Antibody variants against the sulfurtransferase complex subunit TusB

The target was TusB from Alteromonadaceae: MIVNITQSHLAPSQLAFLQLLNEDDIIIFRADGVYAYAELIKSLSKPNSLTLKEDCLARGINGAHSVTMSELIKLQQTHQQWITL

The starting antibody Fv, numbered sequentially along each chain: VH: EVQLQESGPSLVKPSQTLSLTCSVTGDSIKSGFRNWIRKFPGNKLEYMGYILVHDFTLYNPSLKSRISITRDTSKNQYYLQLNSVTTEDTATYYCARLSQTGEYNYWGQGTTLTVSS VL: DVLMTQTPLSLPVSLGDQASISCRSSQSLSGDDGNALLEWYLQKPGQSPKLLIYKVSNRASGVPDRFSGSGSGTDFTLKISRVEAEDLGVYYCFQLTFGPFTFGAGTKLELK

The two are predicted to dock like this:
Amino acid sequence: MIVNITQSHLAPSQLAFLQLLNEDDIIIFRADGVYAYAELIKSLSKPNSLTLKEDCLARGINGAHSVTMSELIKLQQTHQQWITL
Amino acid sequence: EVQLQESGPSLVKPSQTLSLTCSVTGDSIKSGFRNWIRKFPGNKLEYMGYILVHDFTLYNPSLKSRISITRDTSKNQYYLQLNSVTTEDTATYYCARLSQTGEYNYWGQGTTLTVSS
Amino acid sequence: DVLMTQTPLSLPVSLGDQASISCRSSQSLSGDDGNALLEWYLQKPGQSPKLLIYKVSNRASGVPDRFSGSGSGTDFTLKISRVEAEDLGVYYCFQLTFGPFTFGAGTKLELK
């Protein structure tokens, strides 16, 4: 499963959902979701977090494992399921 | 205890394909960023790329047309393939698990590969 | 690509000296939040790189407190308050904020 985080603030139920993700899942921080990255990475034990490079640069946000839009599109094309929070 | 070990040939001829294996014990490669890094003569380090869950890969653009990173989770191994090598690909190759939190920072011992006719 | 410029390339010292190594990035690695993903490594002859500092200023497990990292934006520094013989080797800065991840060229810390 791929989970896109596009909001800078997540509700408690959305945070609880992220804690249930398994090691096969990918979390992608994009759009305003890049603002949530630094805080969420501290509390998430999942190692599979990516950030969108263009959105990080546009907002002056530090993001680990930044990927370009073209790389992200390839990832989304190869997966069966994705959701947006 | 987490251990990573590189293996493969020590000599490859120009224009051939370089192939290396990273064998991992004490840690499952199903998750985490599984990286390849090389050190050239003269001590310059180059980040080559990684493989992640669902076989998602990210490569250094300087290597994009030549590099392939794959994995076999049943063997707990991941692999580097570099096509069309030249003498400029002579380096010590490392596999590593790296994370931004400092929680995962494990390196193999390195394996030196020479490209020579 | 983010270019990492390290200075000096060679740093001769006596044991007990302070040492300071600079790393400058070609673009900012942090905003005001201070969460730059910048690391410092030490590599001794015949060994793999060993992590010293992560996220600019956090010492990795087992790293003595004589090592400190600082900086923000484009300018980062590793300091060693009192150089010991076990500290000799090549130091690398490494950014993993933006792909492709890039290393500095290295600074050789060596005895005078």
């Amino acid at each position: 499963m791929i989970v896109n985080i596009t909001q800078s603030h997540l509700a408690p139920s959305q945070l609880a959902f992220l804690q249930l993700l398994n090691e096969d899942d990918i979390i992608i921080f994009r759009a305003d979701g890049v603002y949530a990255y630094a805080e969420l990475i501290k509390s998430l034990s999942k190692p599979n977090s990516l950030t969108l490079k263009e959105d990080c640069l546009a907002r002056g946000i530090n993001g680990a494992h930044s990927v370009t839009m073209s790389e992200l599109i390839k990832l989304q094309q190869t997966h069966q399921q994705w959701i947006t929070l | 205890e987490v251990q990573l070990q590189e293996s493969g040939p020590s000599l490859v001829k120009p224009s051939q394909t370089l192939s290396l294996t990273c064998s991992v014990t004490g840690d499952s490669i199903k998750s985490g960023f599984r990286n390849w890094i090389r050190k050239f003569p003269g001590n310059k380090l180059e980040y080559m790329g990684y493989i992640l869950v669902h076989d998602f890969t990210l490569y250094n653009p300087s290597l994009k047309s030549r590099i392939s990173i794959t994995r076999d989770t049943s063997k707990n191994q991941y692999y580097l393939q570099l096509n069309s090598v030249t003498t400029e690909d002579t380096a010590t190759y490392y596999c590593a698990r790296l994370s931004q939190t400092g929680e995962y920072n494990y390196w193999g011992q390195g394996t030196t590969l020479t490209v020579s006719s | 690509d983010v270019l990492m410029t390290q200075t000096p390339l060679s740093l001769p010292v006596s044991l007990g000296d302070q040492a300071s190594i600079s790393c400058r990035s070609s673009q900012s690695l942090s905003g005001d939040d201070g969460n730059a993903l910048l690391e410092w490594y030490l590599q001794k002859p015949g060994q793999s790189p060993k992590l010293l500092i992560y996220k600019v200023s956090n010492r990795a497990s087992g790293v003595p407190d004589r090592f400190s990292g600082s900086g923000s934006g484009t300018d980062f520094t590793l300091k060693i308050s009192r150089v010991e013989a076990e500290d000799l080797g090549v130091y690398y800065c490494f950014q993993l904020t933006f792909g492709p991840f890039t290393f500095g060229a290295g600074t050789k810390l060596e005895l005078k």

Nothing was tested at the bench, so all structures and effects on binding are computed predictions.

The first variant combined heavy-chain H54T with light-chain F101T, and its predicted affinity fell. In CDR-H2, H54 had hydrogen bonded to the backbone of target D24 and rested against I26, while F101 in CDR-L3 lay against target H65. Threonine may be too short for either role, but the variant could not be placed reliably on the target.

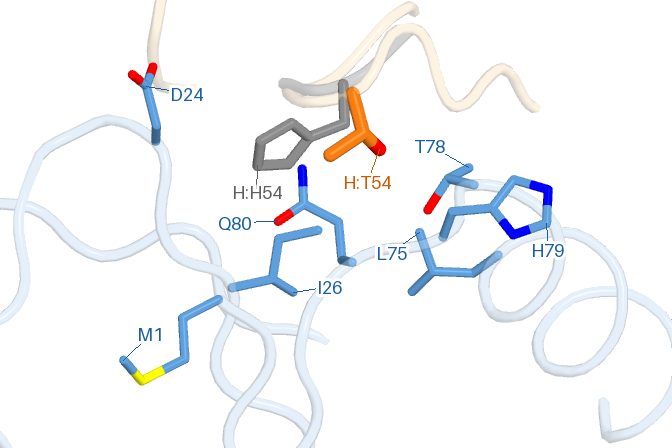
Heavy-chain H54T near target D24, I26 and Q80, with the old side chain gray, the new one orange and target residues blue. Here and below, any dashes link polar atoms that lie close in one sampled model; a bond that most other predictions lack is treated as absent in the text.

Heavy-chain Y50M was predicted to bind worse than the starting design, which remained the running best. This CDR-H2 tyrosine had only grazed target L50, H65 and V67. Such light contact does not explain the loss, and the methionine variant gave no dependable structure.

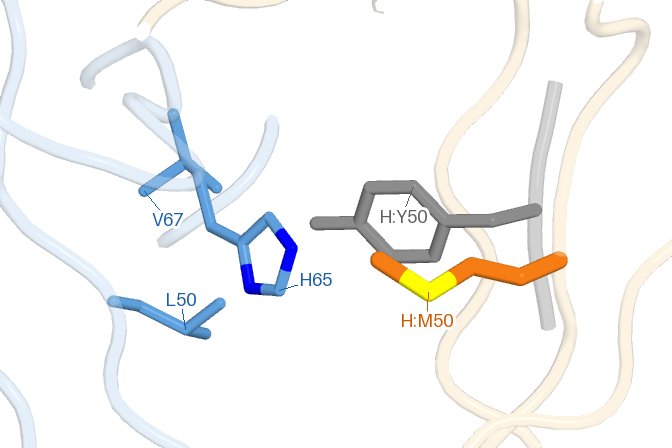
Heavy-chain Y50M with target L50, H65 and V67.

With heavy-chain F56L and light-chain L29V, the modelled interaction got weaker. F56 had covered a hydrophobic patch of target L50, V67 and L75, whereas L29 in CDR-L1 merely brushed target N62. Leucine might cover that patch less well, although the binding mode was uncertain and neither change was tested alone.

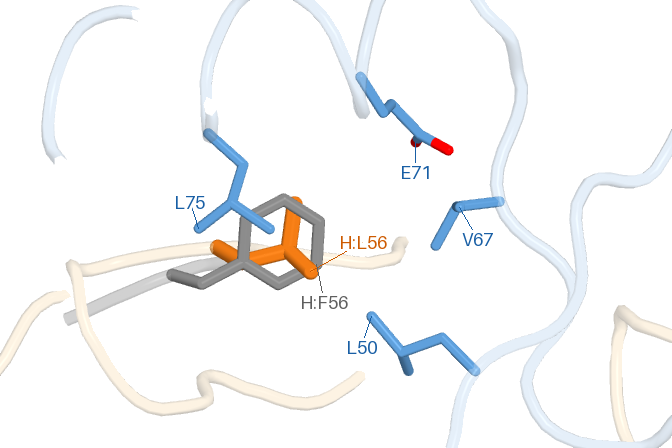
Heavy-chain F56L with target L50, V67, E71 and L75.

Heavy-chain K30R together with light-chain T97N was expected to give a stronger binder. In CDR-H1, the lysine had hardly reached target E23 and D24, but arginine lay against D24 and formed a salt bridge with it. In CDR-L3, asparagine kept the threonine's contact with target N62 and added a hydrogen bond. Either polar pairing could have helped, and both changes entered the running best.

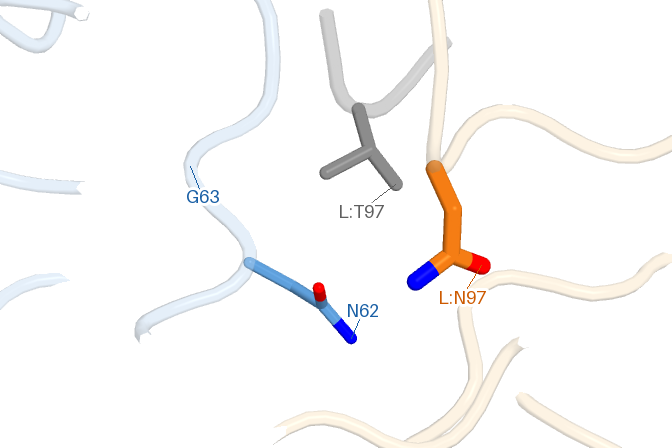
Light-chain T97N with target N62 and G63.

Predicted affinity rose when heavy-chain V53S and light-chain L96K were added. Valine had leaned on target I26 and N48, whereas serine hydrogen bonded to N48 and the D24 backbone, suggesting that a small hydroxyl suits this polar pocket. K96 came lightly against target A64 and H65, where leucine had made no lasting contact. Heavy-chain H54 and Q100 also gained hydrogen bonds, while light-chain N35 lost one. Both changes were carried forward.

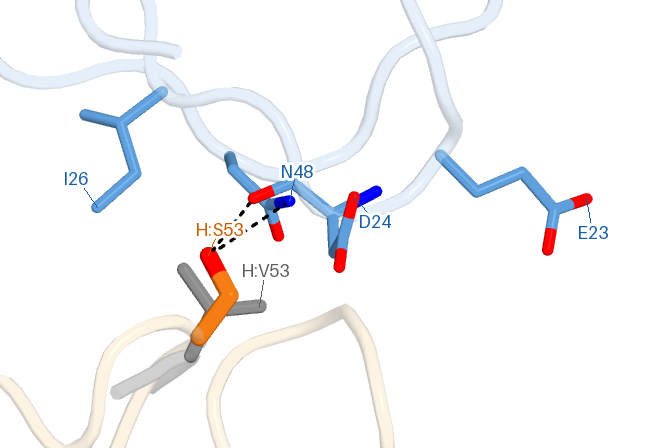
Heavy-chain V53S with target E23, D24, I26 and N48.

Light-chain D32S left predicted affinity essentially unchanged and was not kept. This CDR-L1 residue held target G60 through a bond between backbones, which either side chain allowed. Serine added its own hydrogen bond to the G60 backbone, without evident benefit.

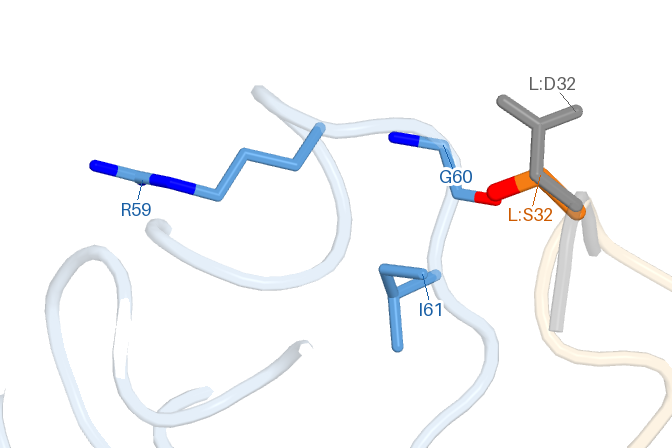
Light-chain D32S with target R59, G60 and I61.

Light-chain F101Y was predicted to stabilize the complex. The ring stayed against target H65, and tyrosine added a hydrogen bond to it, a plausible source of the gain. Heavy-chain Q100 also picked up contacts with target Y37, I41 and H65, while heavy-chain T101 left I41. This variant became the running best.

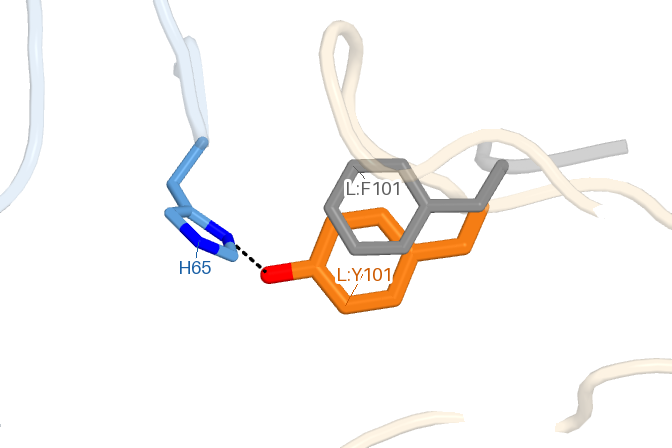
Light-chain F101Y with target H65.

After heavy-chain Y104N, the modelled interaction was about as strong as before. Neither residue at this CDR-H3 position made persistent contact with the target, which probably explains the indifference. The tyrosine stayed.

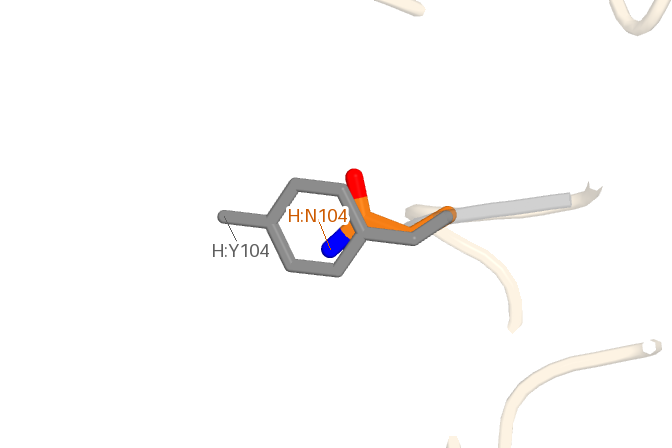
Heavy-chain Y104N, with no target residue close enough to be drawn.

The variant with heavy-chain L52Y and S53A was expected to be a much weaker binder. In CDR-H2, L52 had nestled among target I26, N48 and L50, and S53 had hydrogen bonded to D24 and N48. Tyrosine may have crowded the site, and alanine has no hydroxyl to offer, but no trustworthy complex emerged to show which mattered.

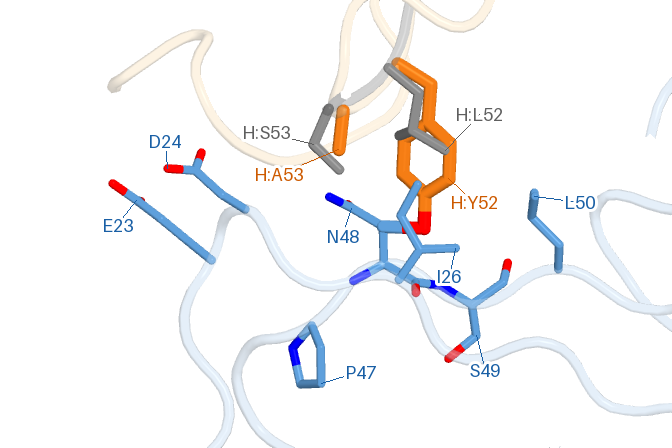
Heavy-chain L52Y and S53A near target D24, I26, N48 and L50.

Heavy-chain F33I, combined with light-chain L29M, K96Y and G99S, made predicted affinity fall sharply. F33 in CDR-H1 had spanned target L50 and H65, but isoleucine reached only H65. Y96 lay against target A64 and lacked the lysine's backbone bond to H65. S99 lost the glycine's backbone bond to target S66, and M29 stayed at the fringe of N62. Reduced hydrophobic cover and disrupted CDR-L3 backbone pairing may both have contributed.

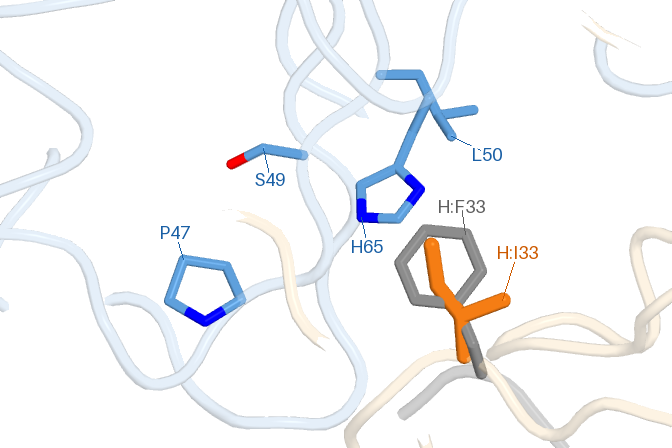
Heavy-chain F33I with target P47, S49, L50 and H65.

Heavy-chain L52F with light-chain L29M, F98P and G99Q was predicted to bind far worse. A larger ring again replaced the leucine beside target I26, N48 and L50. In CDR-L3, F98 had rested on target N62 and G99 had paired with the S66 backbone. Introducing proline and removing glycine could reshape that loop, though the complex was too uncertain to confirm this.

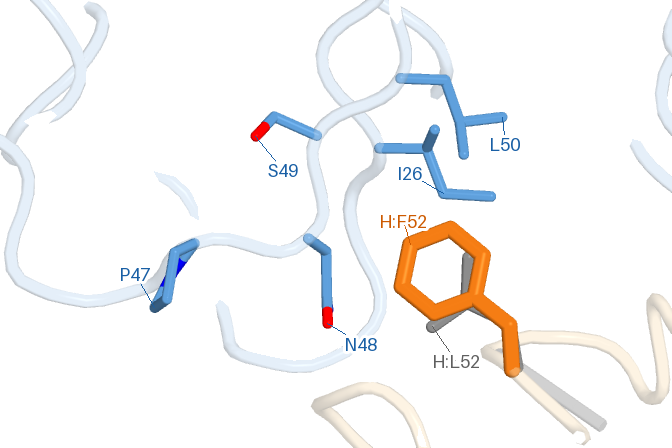
Heavy-chain L52F near target I26, N48 and L50.

The next variant carried heavy-chain L52S and L58F plus light-chain L37F and Y101R, and the modelled interaction got much weaker. S52 lost the leucine's contacts, and R101 only skimmed target H65, without the tyrosine's hydrogen bond. F58 added H65 to its contacts with target V67 and E71, while F37 traded target A64 and H65 for I41. The antibody shifted, breaking the salt bridge of heavy-chain R30. Both larger and smaller residues at heavy-chain 52 had now accompanied large losses, hinting that leucine fits well, although it was never changed alone.

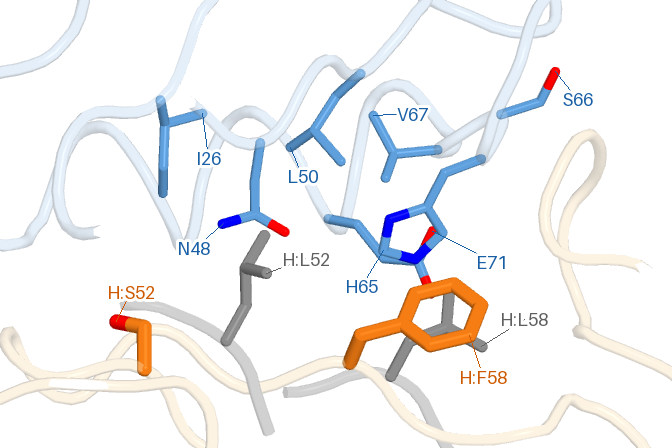
Heavy-chain L58F and L52S near target I26, N48, L50, H65, V67 and E71.

Heavy-chain R30E with light-chain N97D was predicted to destabilize the complex greatly. Glutamate lost the salt bridge and put a negative charge near target D24, where repulsion is likely. N97 had by now been bonded to target G63, H65 and S66. Aspartate, whose side chain cannot donate a hydrogen bond, kept only backbone pairing, with A64 and H65. Heavy-chain S53 and Q100 also lost bonds to target N48 and Y37, respectively.

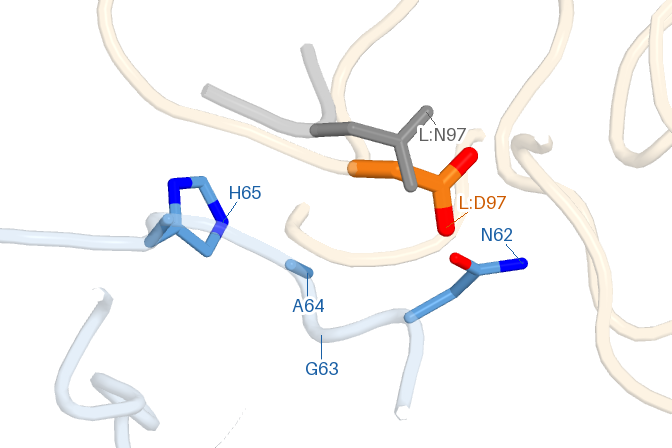
Light-chain N97D with target N62, G63, A64 and H65.

Heavy-chain H54K and R97K, together with light-chain D32S and K96R, were expected to make a stronger binder. K54 exchanged the histidine's bond to the target D24 backbone for salt bridges with D24 and D25, while retaining contact with I26 and a hydrogen bond to Q80. Heavy-chain 97 went from grazing target P47 to no regular contact, S32 lightly met target G60 and I61, and R96 held target H65 as lysine had. The new charge pairing was the likeliest explanation, though it was not isolated. All these changes joined the running best.

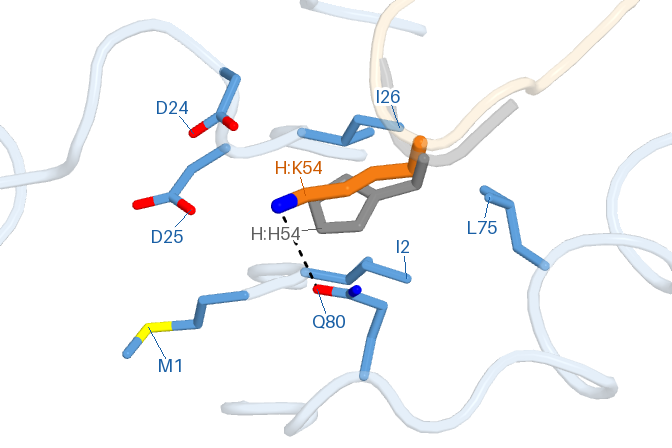
Heavy-chain H54K near target D24, D25, I26 and Q80.

With heavy-chain F33Q and light-chain D33S, predicted affinity fell steeply. Glutamine gave up target L50 and only brushed N48 and H65, and serine loosened the CDR-L1 contact with target I61. Heavy-chain K54 also lost its bonds to target D25 and Q80. As with isoleucine earlier, replacing F33 removed its contact with L50, suggesting that the aromatic ring matters, although other changes were present each time.

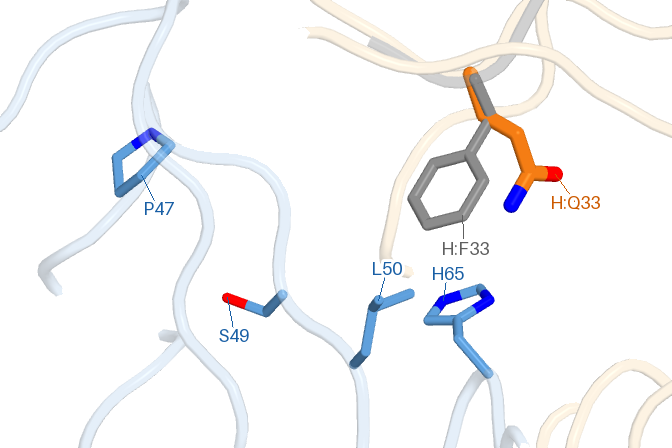
Heavy-chain F33Q with target P47, S49, L50 and H65.

Heavy-chain F56M with light-chain L29Y was predicted to bind about as well as the running best and was not adopted. Methionine still covered target L50, V67 and L75, though no longer E71 and L72. Y29 lay against target N62 in place of the leucine's backbone bond, and light-chain S30 and G99 gained hydrogen bonds while heavy-chain T57 lost one. A long, flexible hydrophobic side chain may suffice at heavy-chain 56, or gains and losses may have cancelled.

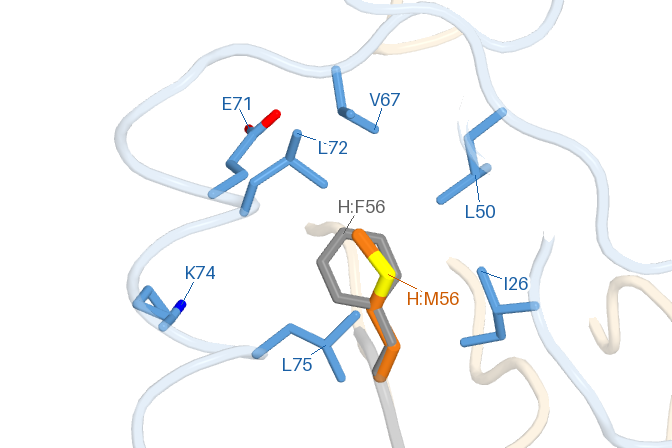
Heavy-chain F56M near target L50, V67, E71, L72 and L75.

The best design overall carried heavy-chain K30R, V53S, H54K and R97K with light-chain D32S, L96R, T97N and F101Y. It was predicted to bind far better than the start, with a confidently modelled interface.

Its sequence was: VH: EVQLQESGPSLVKPSQTLSLTCSVTGDSIRSGFRNWIRKFPGNKLEYMGYILSKDFTLYNPSLKSRISITRDTSKNQYYLQLNSVTTEDTATYYCAKLSQTGEYNYWGQGTTLTVSS VL: DVLMTQTPLSLPVSLGDQASISCRSSQSLSGSDGNALLEWYLQKPGQSPKLLIYKVSNRASGVPDRFSGSGSGTDFTLKISRVEAEDLGVYYCFQRNFGPYTFGAGTKLELK

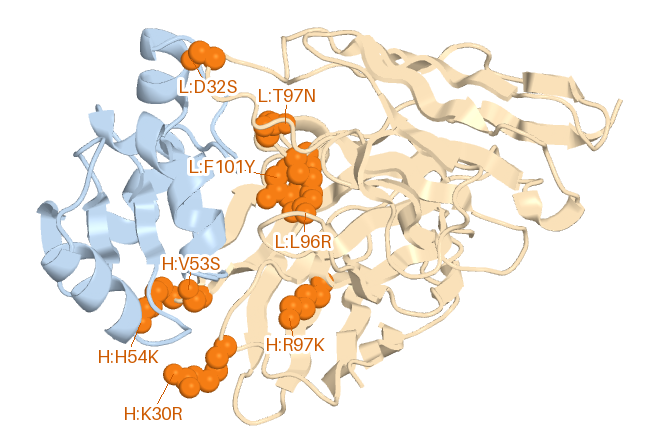
The final complex, with the target pale blue, the binder pale orange and side chains that differ from the start as orange spheres.

Against TusB, the predictions favor positive side chains at heavy-chain 30 and 54, facing the acidic target D24 and D25, with a small hydroxyl at heavy-chain 53 bridging D24 and N48. Around target L50, they favor heavy-chain F33, L52 and a sizeable hydrophobic residue at 56, along with the nearby Y50. Heavy-chain Q100, never varied, supplied hydrogen bonds to target Y37, S49 and H65. Along the target loop from N62 to S66, they favor a light-chain CDR-L3 that pairs backbone to backbone, with lysine or arginine at 96, asparagine at 97, glycine at 99 and tyrosine at 101, the last being the only gain traced to a single change.

The predictions argue against negative charge beside target D24, resizing heavy-chain L52, removing the rings of heavy-chain F33 or light-chain Y101, and disturbing the CDR-L3 backbone. These cautions come from variants with several changes at once, so each is an inference.